Mutational analysis of a minibinder against a very-short-patch-repair endonuclease

The site posed a problem of mixed chemistry: a largely helical surface on which greasy and aromatic side chains lay beside acidic and basic ones, so that a partner had to cover the former without leaving the latter unsatisfied. The target was the very-short-patch-repair endonuclease from Paenibacillaceae, possibly a single domain of it, and the binder was a 66-residue, three-helix minibinder. All structures and changes in binding described here were computed, not measured.

Target sequence: MAASFESAHEAFFKSHLDCRSPEWKGQLVREHGHHEIQFLKNVWWPLFGNLKDLHPEYEVRDWRGKPFFGDFAYLPGRVKWLIEIKEYGSYMRETGRRSFAEELNRELFLQALGFRVIKFAFDDVEHRPELCRYLLQMLINRYQAGQQPAGRPLFAEMEVVRLALNSPHPIHPQQVALHFNIDCQTAVQMLQSLCATGWLRPVGSATDENLPFYELLKGDAMLDETEQKVLTESLYKKTNLPMAEAAPEGIYG

Starting binder sequence: MKSSDDLEEDLKRAEEFFRKLRELAEDLKAQGFSEESVLRILVAAYLEFYDAFPNKKAFQEFFRSR

The predicted pose of the binder on its target:
């Protein structure tokens, strides 16, 4: 049974409040308000169904050693995100030269600390939450699902198949890790993905000290007549695709 | 003669190939091809492109750097 947002948020807030230093408990209570709760309810919860790895009113020390608090930090692993919900009126009224410069410098500093900085307009959170969800999903998928600009994550598996075709023996995740200069767990994920599509299967059993080897199911490399026709048309007539080469400035860029 | 110019053009060709291959994958999924069928087609296309690519070492560095 999925937890309700209300019960999950209550547990989330209580947990972070209990762990917050006494100096900053009041700040959390004051600043985790309507805008932040609406973001969680309308944007985050429908998309992810949990509040795991999310940190409200996340303290960051700026270049002067002064604390400021991002509305949320999302820290699921290697990639760090800082999320802010901005109100139009506040933004427009706080455009003094010094205030403007400090905002720009704060964002640069956050990026130098390794944060991906995300800013949502509260108006969109309130009135167009589906757009916020779409954009947030795009950003998260780009950096956490192994998908890279120019399609690198998609095509890494095809290179693994090429390696397997050229190998007389089952391949080990460490061979894949070395080939791509990646960690072994990422290599295992690639091999497992290829098992799910029927290209590879594990051989031998994983023991307490060893990962399995993976062998190619060579019969699945053969194209049927329909697949062969698609391949020939795609390679030989590159402009035959209905959406190919439509606009050079589009999302294909 | 000028291998750096040839290499740059080859890498641009690789970028174009992957862009078009991604578009093909999405188009085939929209047409109702199974994930298994799509992957078979993409692998076959990749293997042909790889075999034709002049500088395999540069291609693999391109792959890793992206």
């Amino acid at each position: 049974m999925a937890a309700s947002f209300e019960s999950a948020h209550e547990a989330f807030f209580k947990s972070h409040l209990d762990c917050r230093s006494p100096e900053w408990k009041g700040q959390l209570v004051r600043e985790h308000g309507h805008h932040e709760i609406q973001f969680l309810k309308n944007v985050w919860w429908p998309l992810f169904g949990n509040l795991k790895d999310l940190h409200p009113e996340y303290e960051v020390r700026d270049w002067r050693g002064k604390p400021f608090f991002g509305d949320f930090a999302y820290l699921p692993g290697r990639v760090k995100w800082l999320i802010e919900i901005k109100e139009y009126g506040s933004y427009m009224r706080e455009t003094g030269r010094r205030s403007f410069a400090e905002e720009l410098n704060r964002e640069l500093f956050l990026q130098a600390l390794g944060f991906r900085v995300i800013k949502f307009a509260f108006d969109d959170v309130e009135h167009r939450p589906e757009l916020c969800r779409y954009l947030l999903q795009m950003l998260i998928n780009r950096y956490q699902a192994g998908q890279q600009p120019a399609g690198r994550p998609l095509f890494a598996e095809m290179e693994v198949v090429r390696l397997a075709l050229n190998s007389p023996h089952p391949i080990h995740p460490q061979q894949v890790a070395l080939h791509f200069n990646i960690d072994c767990q990422t290599a295992v994920q690639m091999l497992q993905s290829l098992c799910a599509t029927g290209w590879l299967r594990p051989v031998g059993s994983a023991t307490d000290e060893n990962l399995p080897f993976y062998e190619l199911l060579k019969g699945d490399a053969m194209l049927d007549e329909t697949e062969q026709k698609v391949l020939t048309e795609s390679l030989y007539k590159k402009t035959n695709l209905p959406m190919a080469e439509a606009a050079p400035e589009g999302i294909y860029g | 003669m000028k291998s750096s110019d040839d290499l740059e053009e080859d890498l641009k060709r690789a970028e174009e190939f992957f862009r078009k291959l991604r578009e093909l994958a999405e188009d085939l999924k929209a047409q109702g091809f199974s994930e298994e069928s799509v992957l078979r087609i993409l692998v076959a296309a990749y293997l042909e492109f790889y075999d034709a690519f002049p500088n395999k070492k540069a291609f693999q560095e391109f792959f890793r750097s992206r």

Each trial mutated the incumbent, the best design up to that point, and was compared with it.

Trial 1. F63->T was predicted to enhance affinity. In binder helix 3, F63 had lain against target F155, A156, E159 and F180, whereas threonine touched only F155. Meanwhile, in binder helix 1, E8 formed a salt bridge with target R128 and L11 reached target L131. Removing the bulky ring may have let the binder seat better overall. This variant became the incumbent.

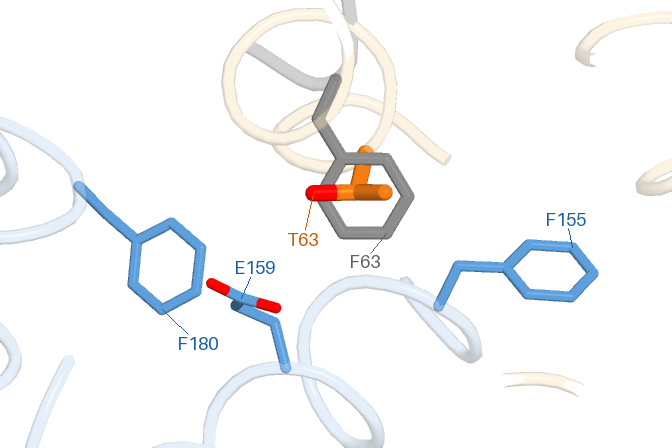
F63->T near target F155, E159 and F180, with the old binder laid onto the new pose (old side chain gray, new one orange, target residues blue). In every panel, a dashed line is a polar contact in that particular model; some don't hold up in repeat predictions, and the text doesn't count them.

Trial 2. The V43->L variant was expected to lose affinity. In binder helix 2, leucine kept valine's contacts with target V161 and W199 and added M158, but binder L39 and R40 both came away from W199. The longer side chain may have gained its contact at its neighbors' expense. It was not kept.

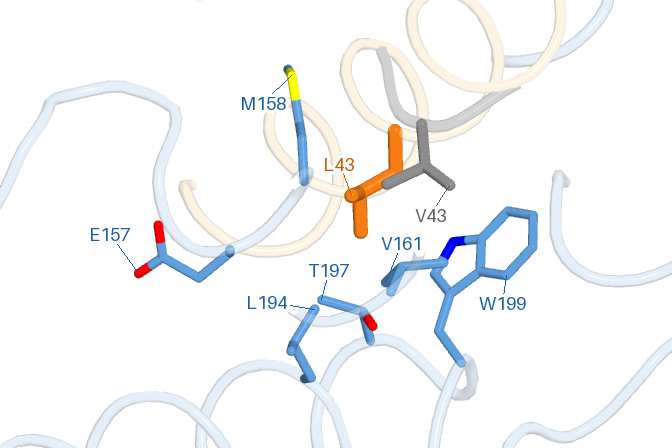
V43->L among target M158, V161 and W199.

Trial 3. V43->L + R66->Q was a likely setback for predicted binding. L43 again reached target M158 while binder L39 and R40 left W199. At the binder's C-terminus, R66 had rested on target F155 and made a backbone hydrogen bond to L154; glutamine lost the bond and only grazed the ring. The cost could not be divided between the mutations, and both were dropped.

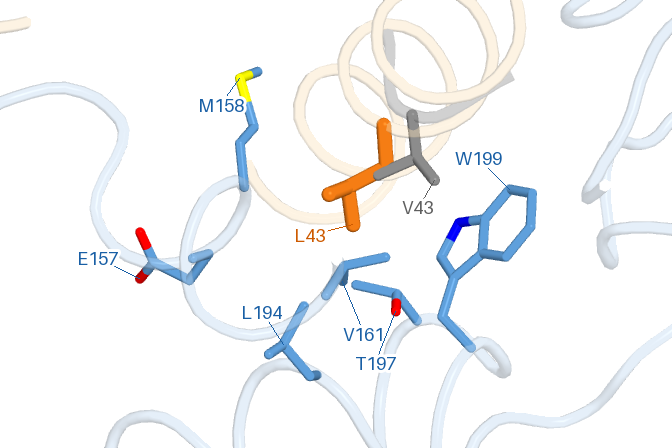
V43->L with target M158, V161, T197 and W199.

Trial 4. With L39->F + V43->L, modelled affinity rose. Binder L39, a turn before position 43, had touched target T197 and W199. Phenylalanine spread across E157, M158, V161 and W199, and L43 shared all of these but E157. Since V43->L alone had been unfavorable, the ring evidently made the difference in this background, perhaps by filling the hydrophobic patch while holding on to W199. The double mutant became the incumbent.

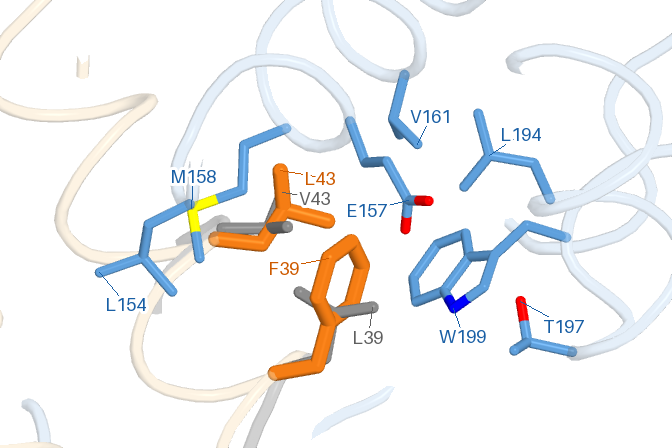
L39->F + V43->L against target E157, M158, V161 and W199.

Trial 5. For I41->N, the predicted outcome was a large loss of affinity. In binder helix 2, isoleucine had packed against target E227 and V230; asparagine touched L231 instead. The pose shifted, and binder E8 and L11 lost their packing around target R128 and L131. A polar amide probably made a poor substitute for branched hydrocarbon here. The incumbent stood.

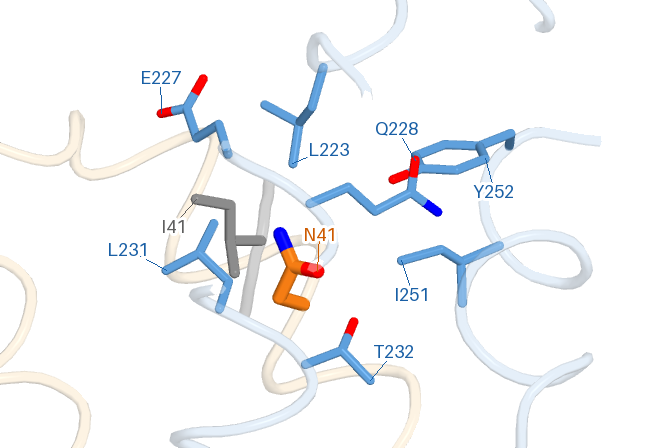
I41->N near target L223, E227 and L231.

Trial 6. S37->A + L43->P was predicted to reduce affinity sharply. Binder S37 had hydrogen-bonded to target E227, and L43 had sat on M158, V161 and W199. The variant could not be placed on the target with confidence. Alanine lacks the hydroxyl, and proline tends to break a helix, but neither effect was tested separately. Both mutations were discarded.

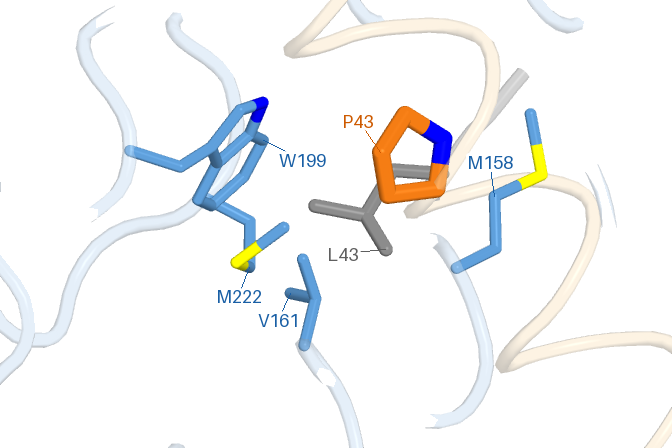
L43->P with target M158, V161, W199 and M222.

Trial 7. The E48->I variant was expected to keep roughly the incumbent's affinity. This helix 2 position exchanged a contact with target L235 for one with M243. Trading one nonpolar partner for another apparently offered no net benefit, even with a hydrophobic side chain, and E48 stayed.

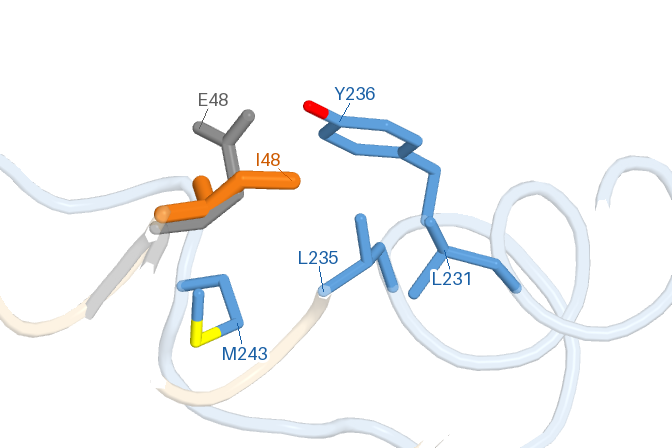
E48->I near target L235 and M243.

Trial 8. F39->A was likely a major setback for modelled binding. The ring had spanned target E157, M158, V161 and W199, whereas alanine only brushed W199. The pose moved, and binder E8 and L11 again lost their packing. This suggested that F39 anchored the whole binder, and it was retained.

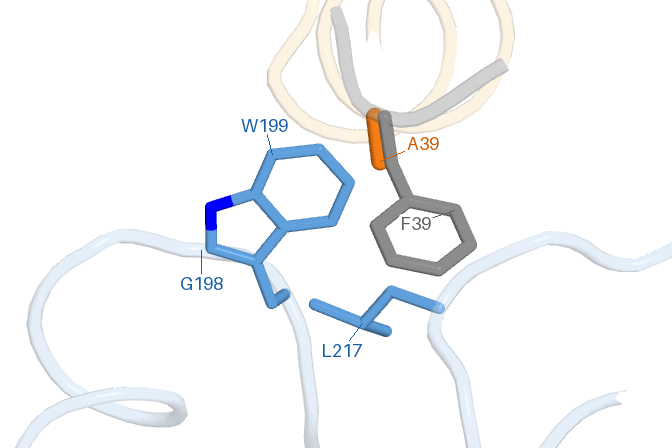
F39->A near target G198, W199 and L217, with the old binder laid onto the new pose.

Trial 9. With L21->F, computed affinity fell. In binder helix 1, leucine had bridged target F155 and L241. Phenylalanine kept only F155, and binder K20 also lost L241. The rigid ring may have fitted less well between the two target segments, so leucine remained.

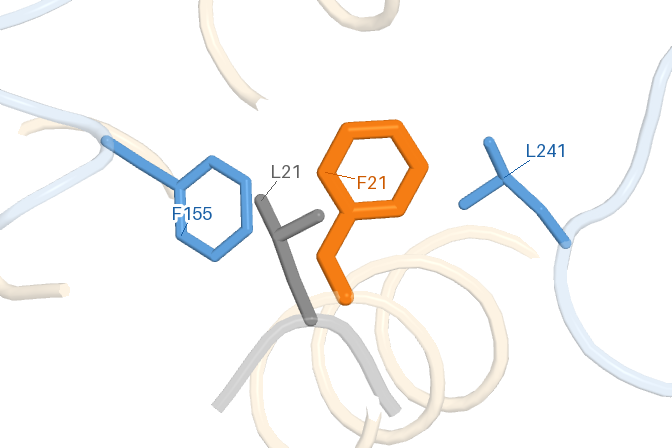
L21->F with target F155 and L241.

Trial 10. For E16->L, the predicted outcome was essentially no change in affinity. Both side chains in binder helix 1 lay against P242 in a target loop, which suggested that this contact required no charge and gained little from added hydrophobicity. The mutation was not adopted.

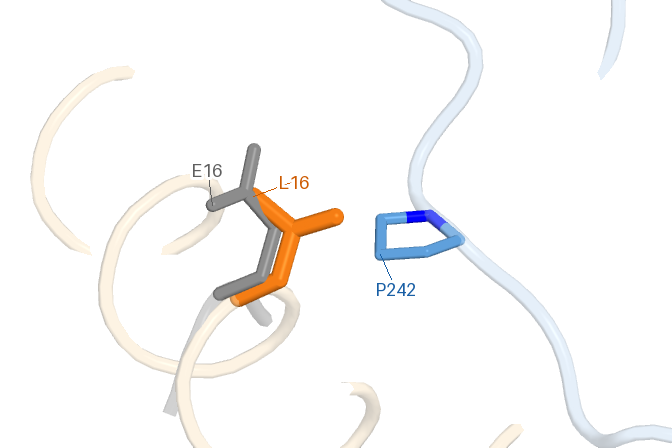
E16->L beside target P242.

Trial 11. R66->N was predicted to be about neutral for affinity. Like arginine, asparagine at the binder's C-terminus made the backbone hydrogen bond to target L154 and rested on F155. The positive charge therefore seemed dispensable while these contacts survived. The incumbent was unchanged.

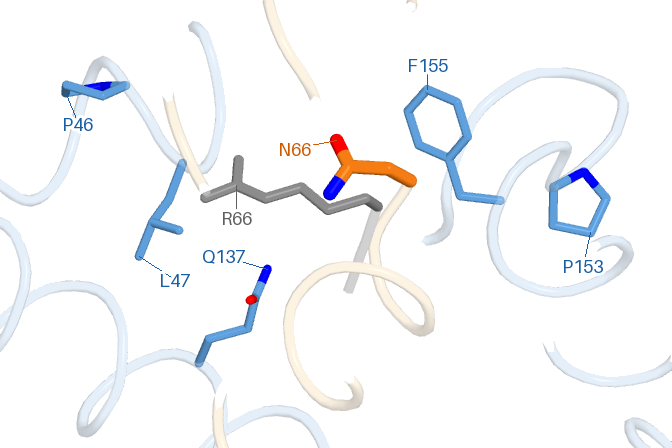
R66->N near target Q137, P153 and F155.

Trial 12. The E15->D + L43->V variant was expected to lose affinity. In binder helix 1, aspartate preserved the salt bridge to target R133 but no longer packed against it. Valine at binder position 43 kept target M158 and W199 but lost V161. Leucine may have suited this position once F39 was present, although shortening E15 could equally have caused the decline. Neither mutation was kept.

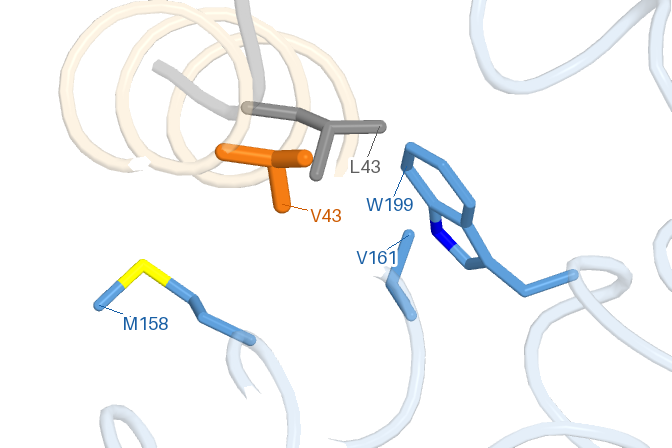
L43->V with target M158, V161 and W199.

Trial 13. F49->A was a likely improvement in predicted binding. In binder helix 2, the ring had touched target M243 and A244, whereas alanine had no lasting partner. Binder E36 gained a salt bridge to target R152 and contact with T197, while other contacts, including binder L42 with target M158, lapsed. The contacts did not clearly explain the gain, though losing the ring may have eased the fit. This variant became the incumbent.

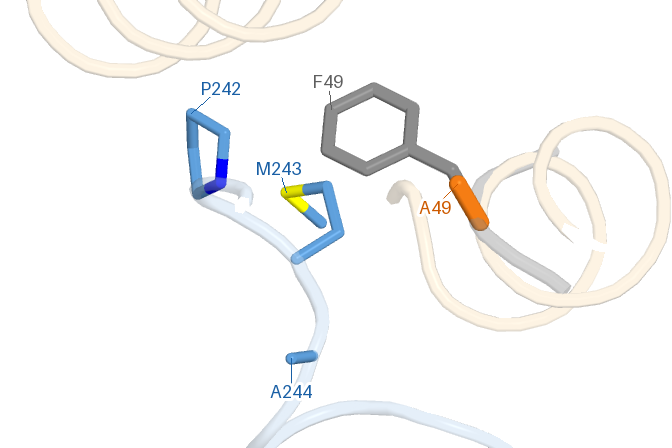
F49->A near target P242, M243 and A244.

Trial 14. With R66->Q alone, modelled affinity dropped. Glutamine still touched target F155 but lost the backbone hydrogen bond to L154. Binder E8 also lost its salt bridge to target R128 and approached the like-charged E130. Because asparagine had preserved the backbone bond at no evident cost, the position of the binder's tail probably mattered more than its charge. R66 was retained.

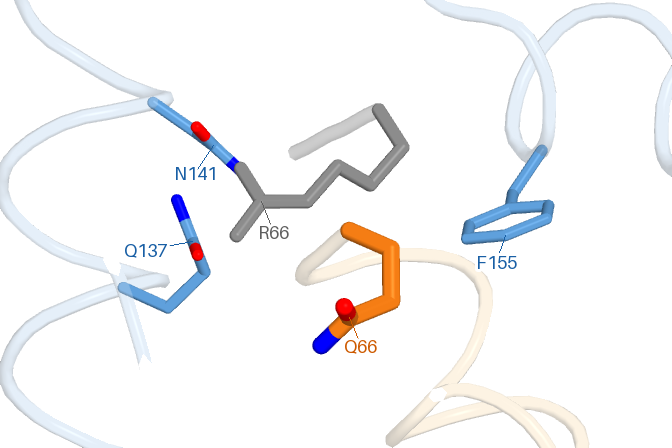
R66->Q near target Q137, N141 and F155, with the old binder laid onto the new pose.

Trial 15. For S65->R, the predicted outcome was little change in affinity. In the binder's tail, serine had only skimmed target Q137 and N141, while arginine lay against N141 and A145. It formed no salt bridge, which may explain why the closer contact added so little. The mutation was set aside.

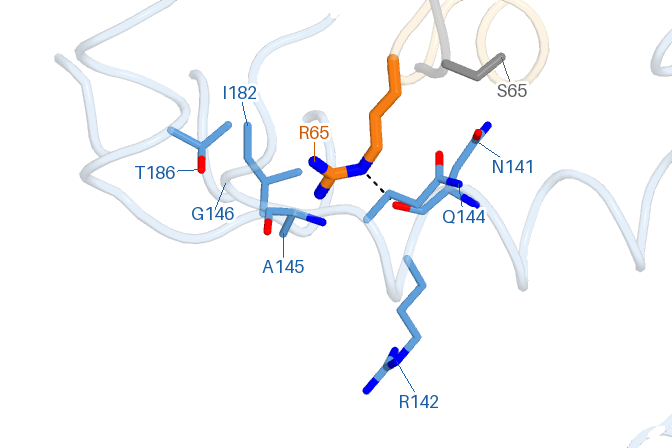
S65->R near target N141 and A145.

Trial 16. R22->V + F39->W was predicted to reduce affinity. Valine in binder helix 1 kept arginine's contact with target F155. Tryptophan at binder position 39 reached target L194 but gave up R152 and V161. The pose shifted, breaking the salt bridge from binder E8 to target R128 and lifting binder K20 off target L241 and P242. The indole may have been too large, but R22->V could also have contributed. Both were rejected.

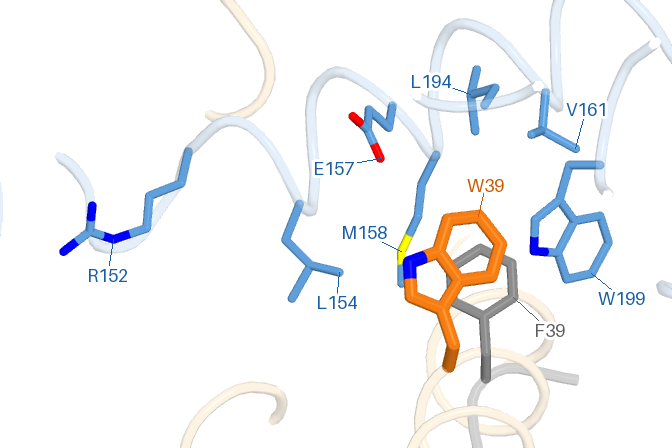
F39->W among target L154, M158, V161, L194 and W199.

Trial 17. The E15->A + R66->Q variant was expected to lose affinity. Alanine removed the salt bridge from binder position 15 to target R133, and glutamine again lost the backbone bond to target L154. Since R66->Q was unfavorable alone, the cost of E15->A remained uncertain. The incumbent stood.

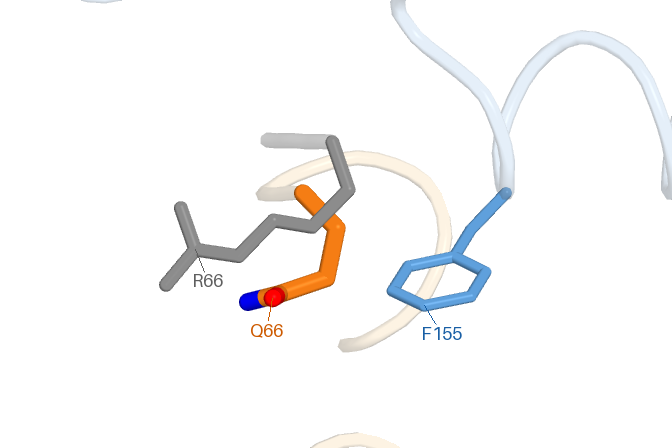
R66->Q beside target F155.

The best design was that of trial 13, carrying L39->F + V43->L + F49->A + F63->T. It was predicted to bind far better than the starting design, with a confidently modelled interface.

Final binder sequence: MKSSDDLEEDLKRAEEFFRKLRELAEDLKAQGFSEESVFRILLAAYLEAYDAFPNKKAFQEFTRSR

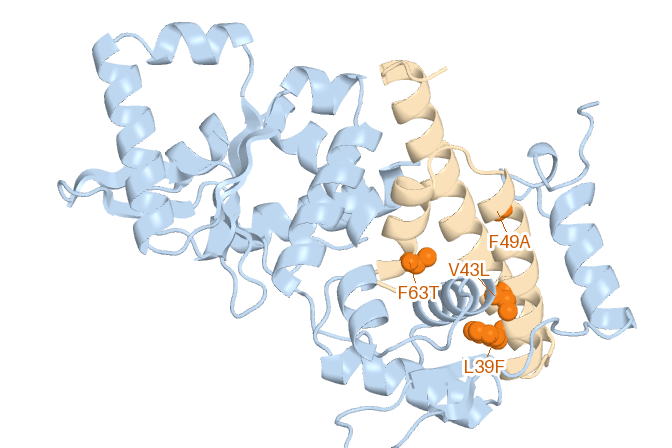
The final complex, with the target pale blue, the binder pale orange and the side chains that differ from the start as orange spheres.

Overall, the predictions favored a closely fitted hydrophobic center on binder helix 2. Target M158, V161 and W199 were best covered by phenylalanine at binder position 39 together with leucine at 43, and target E227 and V230 by a nonpolar side chain such as isoleucine at 41. On helix 1, leucine was preferred to phenylalanine at 21, against target F155. Small side chains did better than phenylalanine at binder positions 49 and 63.

Around this center, the favored design paired binder E8, E15, E36 and R40 with target R128, R133, R152 and E227, respectively, although none of these salt bridges was tested alone. Arginine or asparagine at binder position 66 preserved the backbone bond to target L154, and the substitutions tried at 16, 48 and 65 made little difference. The predictions argued against alanine at 39, asparagine at 41, glutamine at 66 and leucine at 43 without F39, and, on the less certain evidence of double mutants, against proline at 43 and tryptophan at 39.